# Tuning an antibody against a bacterial acetyltransferase

The target was ribosomal-protein-S18p-alanine acetyltransferase from Bacillaceae, and the binder an antibody Fv. All structures were computed, and each change in binding reflects how a structure prediction model rated the interface, not a measurement.

Target: MIEQEEKEEKYTFRFMTPEDIEDVVRVERDAFRVPWDPSVFMQELTLNQFAHYIVYEESGTIFGYCGMWVVMEEAQITNVGIHSSHRGQGHGERLMRYVLAFLRHLGVVKVSLEVRVSNEVAQRLYKKVGFLKGGIRKNYYADNQEDALVMWVELDDE

Starting design: VH: QVQLVQSGAEVRKPGASTKVSCKASGYISTDTYMHWVRQAPGQGLEWMGIIDMAFGITTYAQKLQGRVTMTRDTSTSTVYMELSSLRSEDTAVYYCARQPGPSRGSKVALDYWGQGTLVTVSS VL: QSVLTQPSSVSGTPGQRVTISCSGSSSIMRYGGINWYQQLPGTAPKLLIYGDSNRPSGVPDRFSGSKSGTSASLAISGLQSEDEADYYCAAIDDSLREWVFGGGTKLTVL

Backbone model:
């Protein structure tokens, strides 16, 4: 009998499905003070043909995700979440770099997002992966009327 | 805060088209969906479709596919719904309604509604 | 008819608690997030409840929503004469890939 040691990939990315929503919402509620309801994920997965949602797993357990809209050569990031158990370990950067590579493969040349002006952690992550500050959207967030910083990046051919 | 103001009532003949406008008073974020919902006299609400303000991505009710077109003008915060090949059963009040886009704090809800536009189709 | 089923009418007297039911298939009820809308005579609909049970700012706390299995309910406690209106549930239907409204319930305050 041959003992076979298979090195499984510990961390994987795949497309989100409706069956993932319960696990994604568990992460969403951990990651955000004002979480999306499950129905927001359902609408994105069912009604928007241009939406792409990616889950980030450790050994089959979802701990992160990123959502985006892709139309022609432009994309907008809609949601990025990492469970608190996996923060501070470089996973946010790995997730974002995977997403930008995926978008580049699709022929996207410009990516944008909105982030709370108070969310310095997320802004530093986006800057680290190449996003630049753009304009301000006043009173953008309904819960506290906080402004949003618009950030954007142009993607190179590679 | 947001008021949605729709164009005035219309009378059309069968086979014609109608185009209804819905303008947000004040600023409306491009992180916004706009819906159209109609209500025939004495009847319930019927969803017609959705458009996002940022990209103009549309999804229409299957029943109306091929007859309805939704467009938007981000510079004027206005959406349009055009219904073609009108029939008498298209007589209804047509509402626009706002849904917040998929930003943080988002919800799947129609939180602001226009006043409605009566479109009458008669021969 | 509508894939969301509501009674055509309900009635109550001032001060009572009334409920309005909304039932649908698992393709709607699983993750669809039930909304409730009030339509007073001659007016546009107004959001009362979203995401099954969330009440937007400005809606009195005597309005409440719940969902269990394939059924959702709007409850109105301390019924008042101004609550006389049509009430619609709404959600996303995963199998139709559309927003859907219930047929509506006329509430009469006696």
């Amino acid at each position: 009998m041959i003992e076979q040691e298979e090195k499984e990939e510990k961390y994987t990315f795949r497309f989100m499905t409706p069956e993932d929503i319960e696990d994604v919402v568990r992460v969403e509620r951990d990651a955000f003070r004002v979480p999306w309801d499950p129905s927001v994920f359902m609408q994105e997965l069912t009604l928007n043909q241009f939406a792409h949602y990616i889950v980030y797993e450790e050994s089959g357990t979802i701990f992160g995700y990123c959502g985006m809209w892709v139309v022609m050569e432009e994309a907008q990031i809609t949601n990025v979440g990492i469970h608190s158990s996996h923060r501070g370990q470089g996973h946010g950067e790995r997730l974002m770099r995977y997403v930008l590579a995926f978008l580049r493969h699709l022929g996207v040349v410009k990516v944008s997002l909105e982030v709370r002006v108070s969310n310095e952690v997320a802004q530093r992550l986006y800057k680290k992966v190449g996003f630049l500050k753009g304009g301000i959207r006043k009173n953008y967030y309904a819960d506290n009327q906080e402004d949003a910083l618009v950030m954007w990046v142009e993607l190179d051919d590679e | 805060q947001v008021q949605l103001v729709q164009s005035g009532a219309e009378v059309r003949k069968p086979g014609a088209s109608t185009k209804v406008s819905c303008k947000a008073s004040g600023y409306i974020s491009t992180d916004t969906y706009m819906h159209w919902v109609r209500q025939a006299p004495g009847q319930g609400l019927e969803w017609m479709g959705i458009i996002d303000m940022a990209f103009g991505i549309t999804t229409y009710a299957q029943k109306l596919q091929g007859r309805v077109t939704m467009t938007r003008d981000t510079s004027t915060s206005t959406v349009y719904m055009e219904l073609s090949s009108l029939r008498s059963e298209d007589t209804a009040v047509y509402y626009c309604a706002r849904q917040p886009g998929p930003s943080r704090g988002s919800k799947v809800a129609l939180d602001y509604w226009g006043q409605g536009t009566l479109v009458t189709v008669s021969s | 008819q509508s894939v969301l089923t509501q009674p055509s009418s309900v009635s109550g007297t001032p001060g009572q608690r009334v409920t309005i039911s909304c039932s649908g298939s698992s393709s709607i009820m699983r993750y669809g997030g039930i909304n409730w809308y009030q339509q007073l005579p001659g007016t546009a609909p107004k959001l009362l409840i979203y995401g099954d049970s969330n009440r937007p700012s400005g809606v009195p706390d005597r309005f409440s929503g719940s969902k269990s299995g394939t059924s959702a309910s709007l409850a109105i406690s301390g019924l008042q004469s101004e609550d006389e209106a049509d009430y619609y549930c709404a959600a996303i239907d995963d199998s139709l890939r559309e927003w859907v409204f219930g047929g509506g319930t006329k509430l009469t305050v006696l």

Binder residues carry H: (heavy) or L: (light) and are numbered sequentially along each chain; target residues have no prefix.

At the start, CDR-H3 lay against Trp36 and the helix bearing Ser39, Val40 and Gln43, with H:Arg104 forming a salt bridge to Glu28. CDR-H2 covered Phe50, Trp69 and Val71, CDR-H1 reached Arg137 and Tyr140, and the light chain rested on Ile21, Met42 and Leu47.

## 1. H:Phe55 and L:Tyr50

The first mutant put tyrosine in place of H:Phe55, which touched Trp69, Val71 and Gln76, and serine in place of L:Tyr50, which grazed Asp37. The modelled interface improved, making this the running best. H:Tyr55 kept an aromatic ring against Trp69 and Val71, while L:Ser50 made no lasting contact. Either could be responsible.

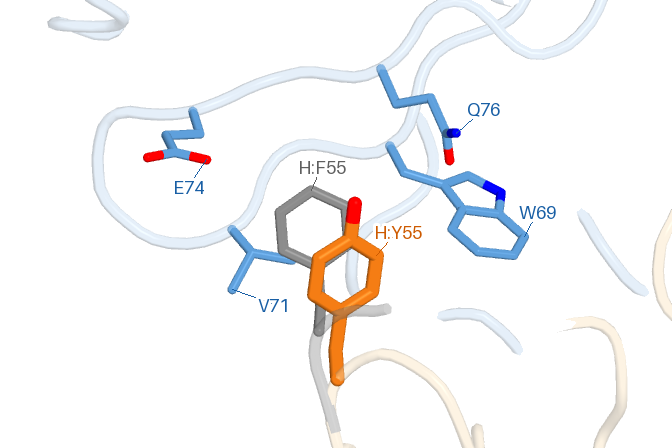
Tyrosine in place of H:Phe55 near Trp69 and Val71, with the old side chain gray, the new one orange and target residues blue. These views use one predicted model apiece and draw its polar contacts as dashes; the text goes by what most predictions agree on, which may be fewer bonds.

## 2. H:Ile57, H:Arg104 and H:Val108

Valine went in place of H:Ile57 (against Gln49, Phe50 and Val71), leucine in place of H:Arg104 (bonded to Glu28 and Asn79), and isoleucine in place of H:Val108 (against Ser39, Val40 and Gln43). Together they were expected to hurt and were dropped. H:Ile108 kept the same partners and H:Val57 lost Val71, but H:Leu104 lost steady contact altogether. The missing salt bridge is the likeliest cause.

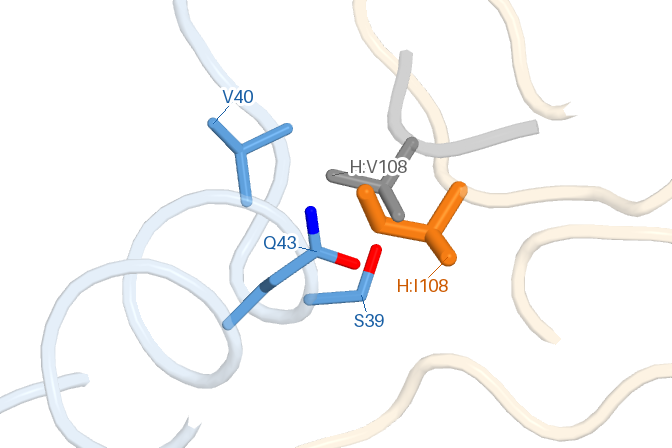
Isoleucine in place of H:Val108, beside Ser39, Val40 and Gln43.

## 3. H:Ile57

Glycine in place of H:Ile57 removed the side chain touching Gln49, Phe50 and Val71. Predicted binding held level, and the running best stood. The glycine only brushed the target, but H:Tyr55 picked up Phe50, perhaps compensating.

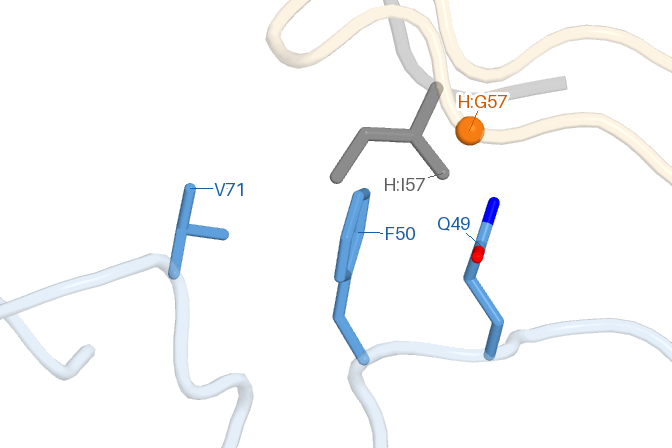
Glycine in place of H:Ile57, near Gln49, Phe50 and Val71.

## 4. H:Gly105 and L:Tyr31

This mutant had proline in place of H:Gly105, whose backbone bonded to Pro35, and methionine in place of L:Tyr31, which touched Pro18, Glu19, Ile21 and Met42. The modelled interface was about the same, so neither stayed. Proline traded the hydrogen bond for contact with Val34, Ala142 and Asp143, while methionine retained Ile21 and Met42. Gains and losses may have cancelled.

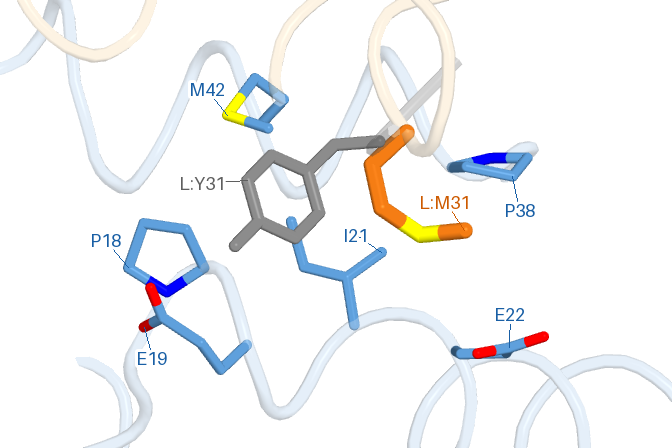
Methionine in place of L:Tyr31, near Pro18, Glu19, Ile21 and Met42.

## 5. H:Asp31 and H:Tyr33

Asparagine was tried in place of H:Asp31, salt-bridged to Arg137, with lysine in place of H:Tyr33, which touched Asn48 and Trp69. The pair was predicted to weaken binding and was discarded. Neutral asparagine lost Arg137, and lysine only skimmed Gln43 and Trp69. Losing either the charge pair or the tryptophan contact could explain it.

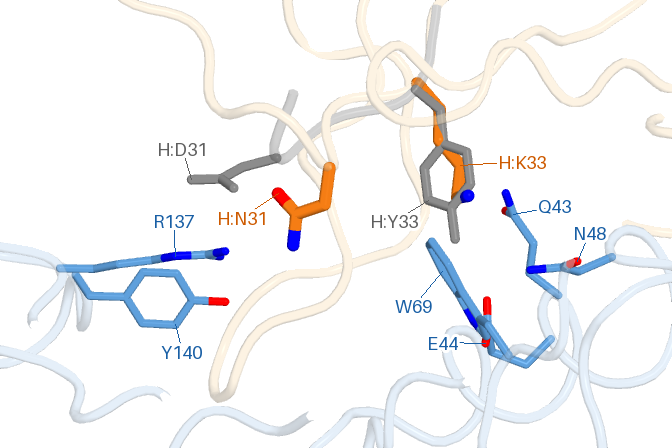
Asparagine in place of H:Asp31 and lysine in place of H:Tyr33, with Asn48, Trp69 and Arg137.

## 6. H:Arg104, H:Ser106 and L:Asp94

Here glutamate stood in place of H:Arg104, Glu28's partner; glycine in place of H:Ser106, loosely near Asp37 and Val40; and asparagine in place of L:Asp94, against Pro18 and Met42. The modelled interface deteriorated, leaving the running best unchanged. H:Gly106 gained a backbone bond to Asp37 and L:Asn94 touched Met42 and Thr46, but H:Glu104 met only Ala142, plausibly repelled by Glu28.

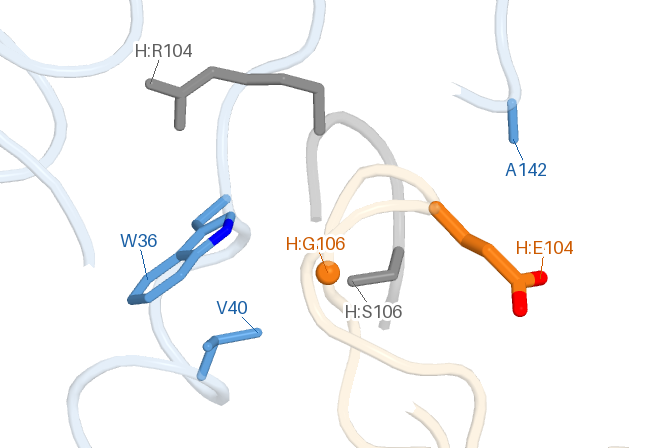
Glutamate in place of H:Arg104 and glycine in place of H:Ser106 near Trp36, Val40 and Ala142, with the old binder overlaid on the new pose.

## 7. H:Val108

Threonine was put in place of H:Val108, which lay against Ser39, Val40 and Gln43. This lone replacement was predicted to strengthen binding and entered the running best. Threonine kept those neighbours and hydrogen-bonded to Ser39, while L:Trp99 gained a bond to Gln43. A hydroxyl on a valine-like shape probably suits this partly polar helix face.

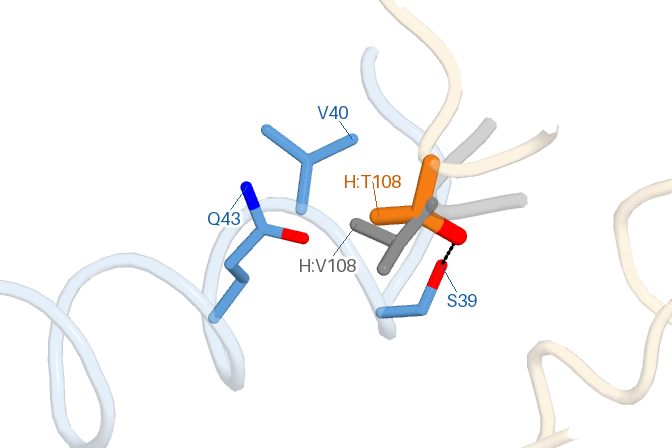
Threonine in place of H:Val108, beside Ser39, Val40 and Gln43.

## 8. H:Tyr55, L:Tyr31 and L:Arg97

Serine went in place of H:Tyr55 (on Trp69 and Val71), valine in place of L:Tyr31 (on Pro18, Ile21 and Met42), and serine in place of L:Arg97 (bonded to the Leu45 and Thr46 backbone). The combination was expected to hurt and was set aside. H:Ser55 lost its contacts, L:Val31 lost Pro18, and L:Ser97 touched Thr46 without the bonds. The shorter side chains apparently lacked reach.

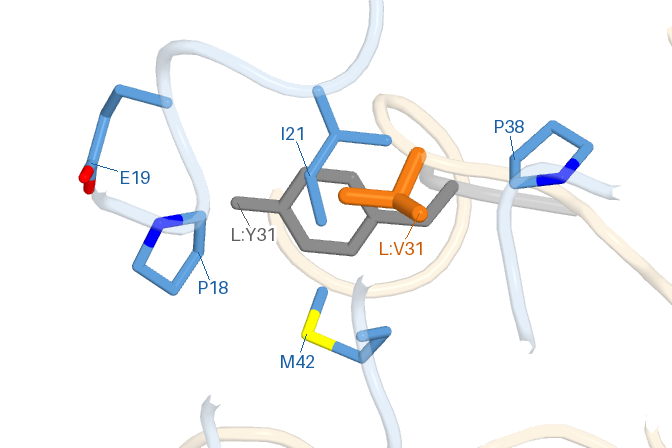
Valine in place of L:Tyr31, near Pro18, Ile21 and Met42.

## 9. H:Arg104, L:Tyr31 and L:Ile92

This mutant carried lysine in place of H:Arg104 (on Glu28, Phe32, Asn79 and Tyr141), leucine in place of L:Tyr31 (on Pro18, Ile21 and Met42), and aspartate in place of L:Ile92 (on Met42 and Gln43). The modelled interface deteriorated sharply, and none was kept. Lysine, though still positive, left Glu28 for Tyr140, suggesting that arginine's flat, hydrogen-bonding tip matters. L:Leu31 lost Ile21, and L:Asp92 bonded to Gln43 and Thr46 but set a charge against nonpolar Met42 and Leu47, another possible cost.

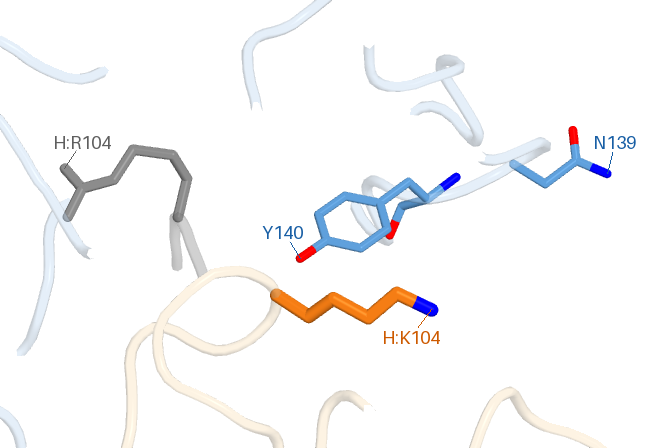
Lysine in place of H:Arg104 near Asn139 and Tyr140, with the old binder overlaid on the new pose.

## 10. H:Ile57 and H:Gln99

Glycine in place of H:Ile57, then touching Asn48, Phe50 and Val71, came with aspartate in place of H:Gln99, hydrogen-bonded to Gln43. They were expected to help, and both joined the running best. Aspartate kept the Gln43 bond, H:Tyr55 gained Phe50, and H:Pro102 gained Glu44. Since the glycine alone was neutral in an earlier background, aspartate may have contributed as a shorter, charged hydrogen-bond acceptor.

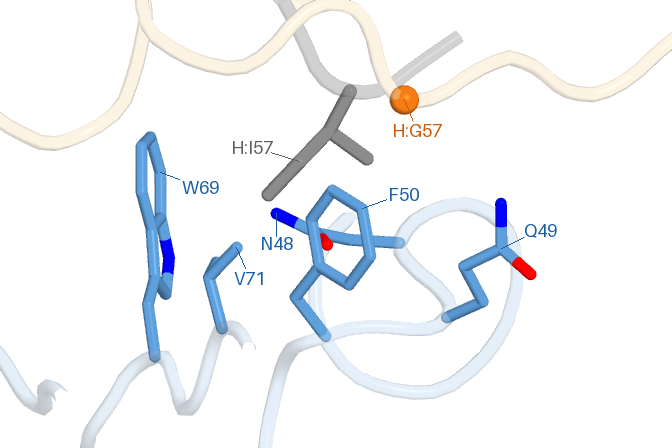
Glycine in place of H:Ile57, near Asn48, Phe50 and Val71.

## 11. H:Ser103

Glycine was tried in place of H:Ser103, whose backbone bonded to Tyr140. Predicted binding hardly moved, and the serine stayed. The backbone bond switched to Trp36, apparently an even trade.

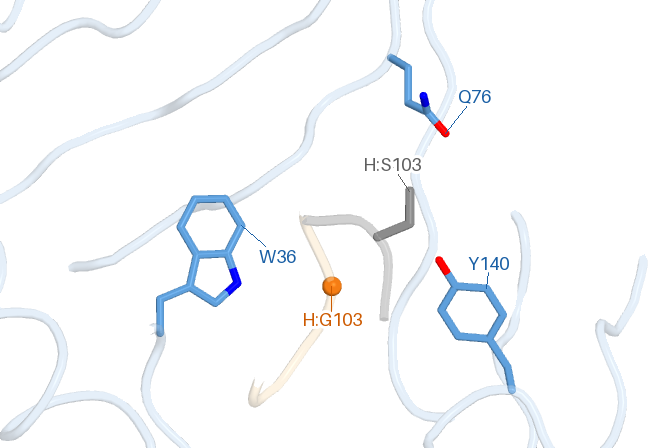
Glycine in place of H:Ser103, near Trp36 and Tyr140.

## 12. H:Ile50, H:Thr108 and L:Ile92

Threonine went in place of H:Ile50 (on Gln43), asparagine in place of H:Thr108 (on Ser39, Val40 and Gln43), and leucine in place of L:Ile92 (on Met42 and Gln43). Binding was predicted to weaken, so the running best remained. H:Thr50 shifted to Leu47 and L:Leu92 added it, but H:Asn108 left its partners and merely grazed Asp37. Polarity without threonine's shape may not suffice there.

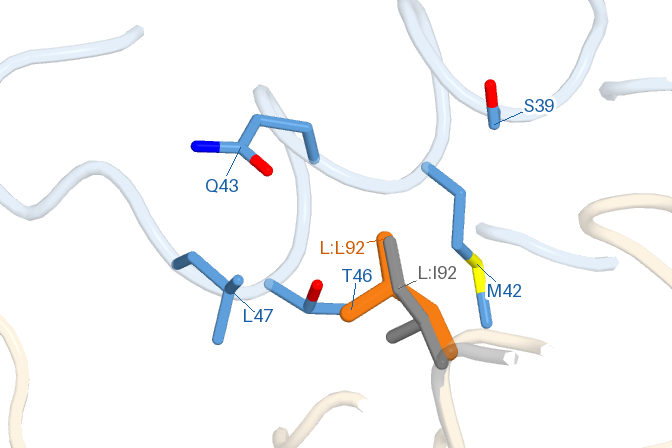
Leucine in place of L:Ile92, near Met42, Gln43 and Leu47.

## 13. H:Lys107

Next came arginine in place of H:Lys107, which lay against Asp37. It was expected to make little difference and was not adopted. Arginine also touched Asp37 without a salt bridge, a like-for-like exchange.

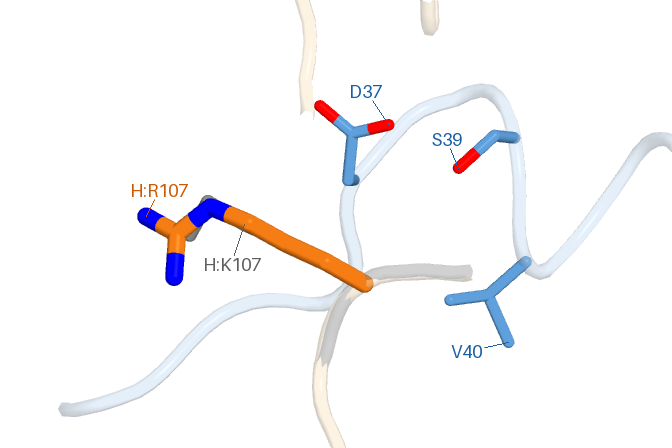
Arginine in place of H:Lys107, beside Asp37.

## 14. H:Tyr33, H:Ser103 and L:Gly32

Glutamine stood in place of H:Tyr33 (on Trp69, bonded to Glu44 and Asn48), glycine in place of H:Ser103 (backbone-bonded to Tyr140), and serine in place of L:Gly32 (without steady contact). The modelled interface improved, giving a new running best. H:Gln33 kept only Trp69, H:Gly103 bonded to Trp36, and L:Ser32 brushed Pro38 and Met42. The glycine alone had been neutral, hinting at the other replacements, but the contacts do not explain the gain.

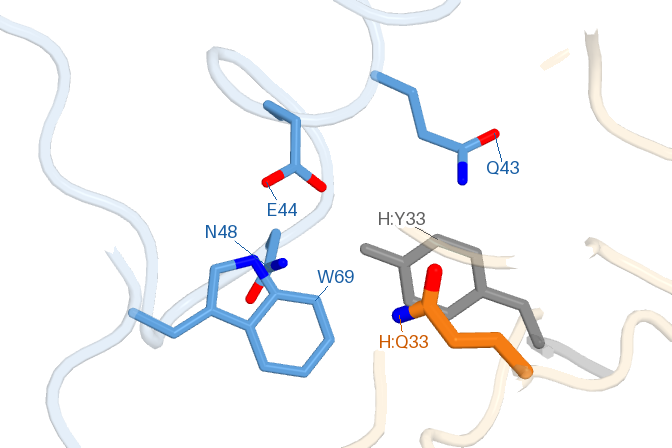
Glutamine in place of H:Tyr33, near Glu44, Asn48 and Trp69.

## 15. H:Arg104 and H:Ser106

Tryptophan in place of H:Arg104, bonded to Glu28, Val34 and Asn79, accompanied isoleucine in place of H:Ser106, loosely near Trp36 and Val40. Predicted binding weakened, and both were dropped. Isoleucine found Val34, while tryptophan settled on Tyr140 and Ala142. Bulk probably could not make up for arginine's polar bonds.

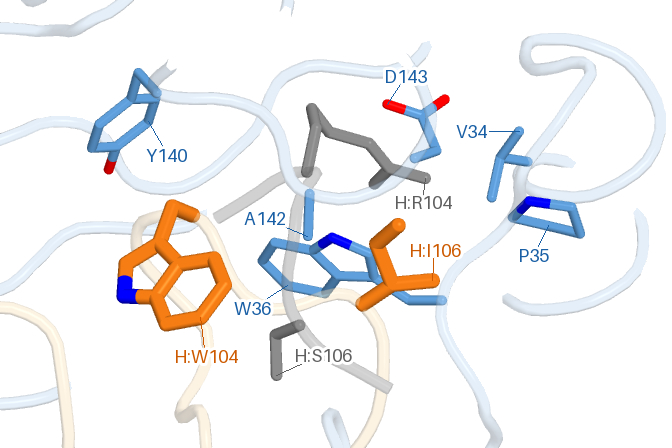
Tryptophan in place of H:Arg104 and isoleucine in place of H:Ser106 near Val34, Tyr140 and Ala142, with the old binder overlaid on the new pose.

## What this target wants

The best design was mutant 14, which also carried the replacements from mutants 1, 7 and 10. Its modelled interface was confident and far better than the starting one.

Final design: VH: QVQLVQSGAEVRKPGASTKVSCKASGYISTDTQMHWVRQAPGQGLEWMGIIDMAYGGTTYAQKLQGRVTMTRDTSTSTVYMELSSLRSEDTAVYYCARDPGPGRGSKTALDYWGQGTLVTVSS VL: QSVLTQPSSVSGTPGQRVTISCSGSSSIMRYSGINWYQQLPGTAPKLLISGDSNRPSGVPDRFSGSKSGTSASLAISGLQSEDEADYYCAAIDDSLREWVFGGGTKLTVL

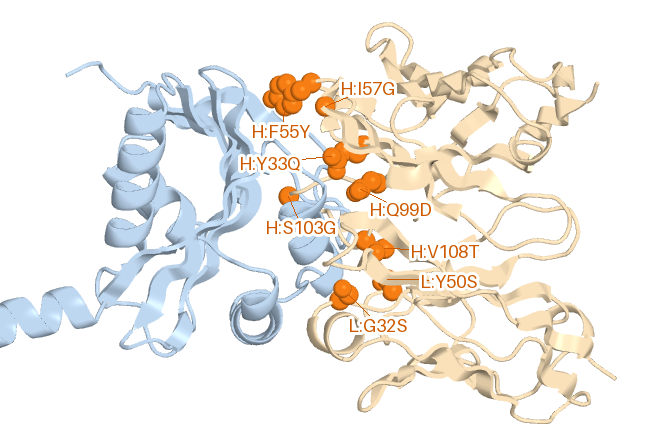
The final complex, with the target pale blue, the binder pale orange and side chains differing from the start as orange spheres.

The predictions favored arginine at H:104, pairing with Glu28 and bonding to Asn79 beside Phe32 and Tyr141. Every mutant lacking it fared worse, though each carried other replacements too. They also favored an aromatic ring at H:55 over Phe50, Trp69 and Val71, with H:Gln33 and H:Pro102 also meeting Trp69, and aspartates at H:31 and H:99 for Arg137 and Gln43. Threonine at H:108 gave the only isolated gain, although its Ser39 bond was not among the final contacts.

On the light chain, the preferred design kept nonpolar L:Ile92 against Met42 and long L:Arg97 reaching the Thr46 backbone. H:57, H:103 and H:107 tolerated the changes tried. The predictions argued against giving up the salt bridges, shrinking side chains that cover the aromatic patch, and probably placing charge against Met42 and Leu47.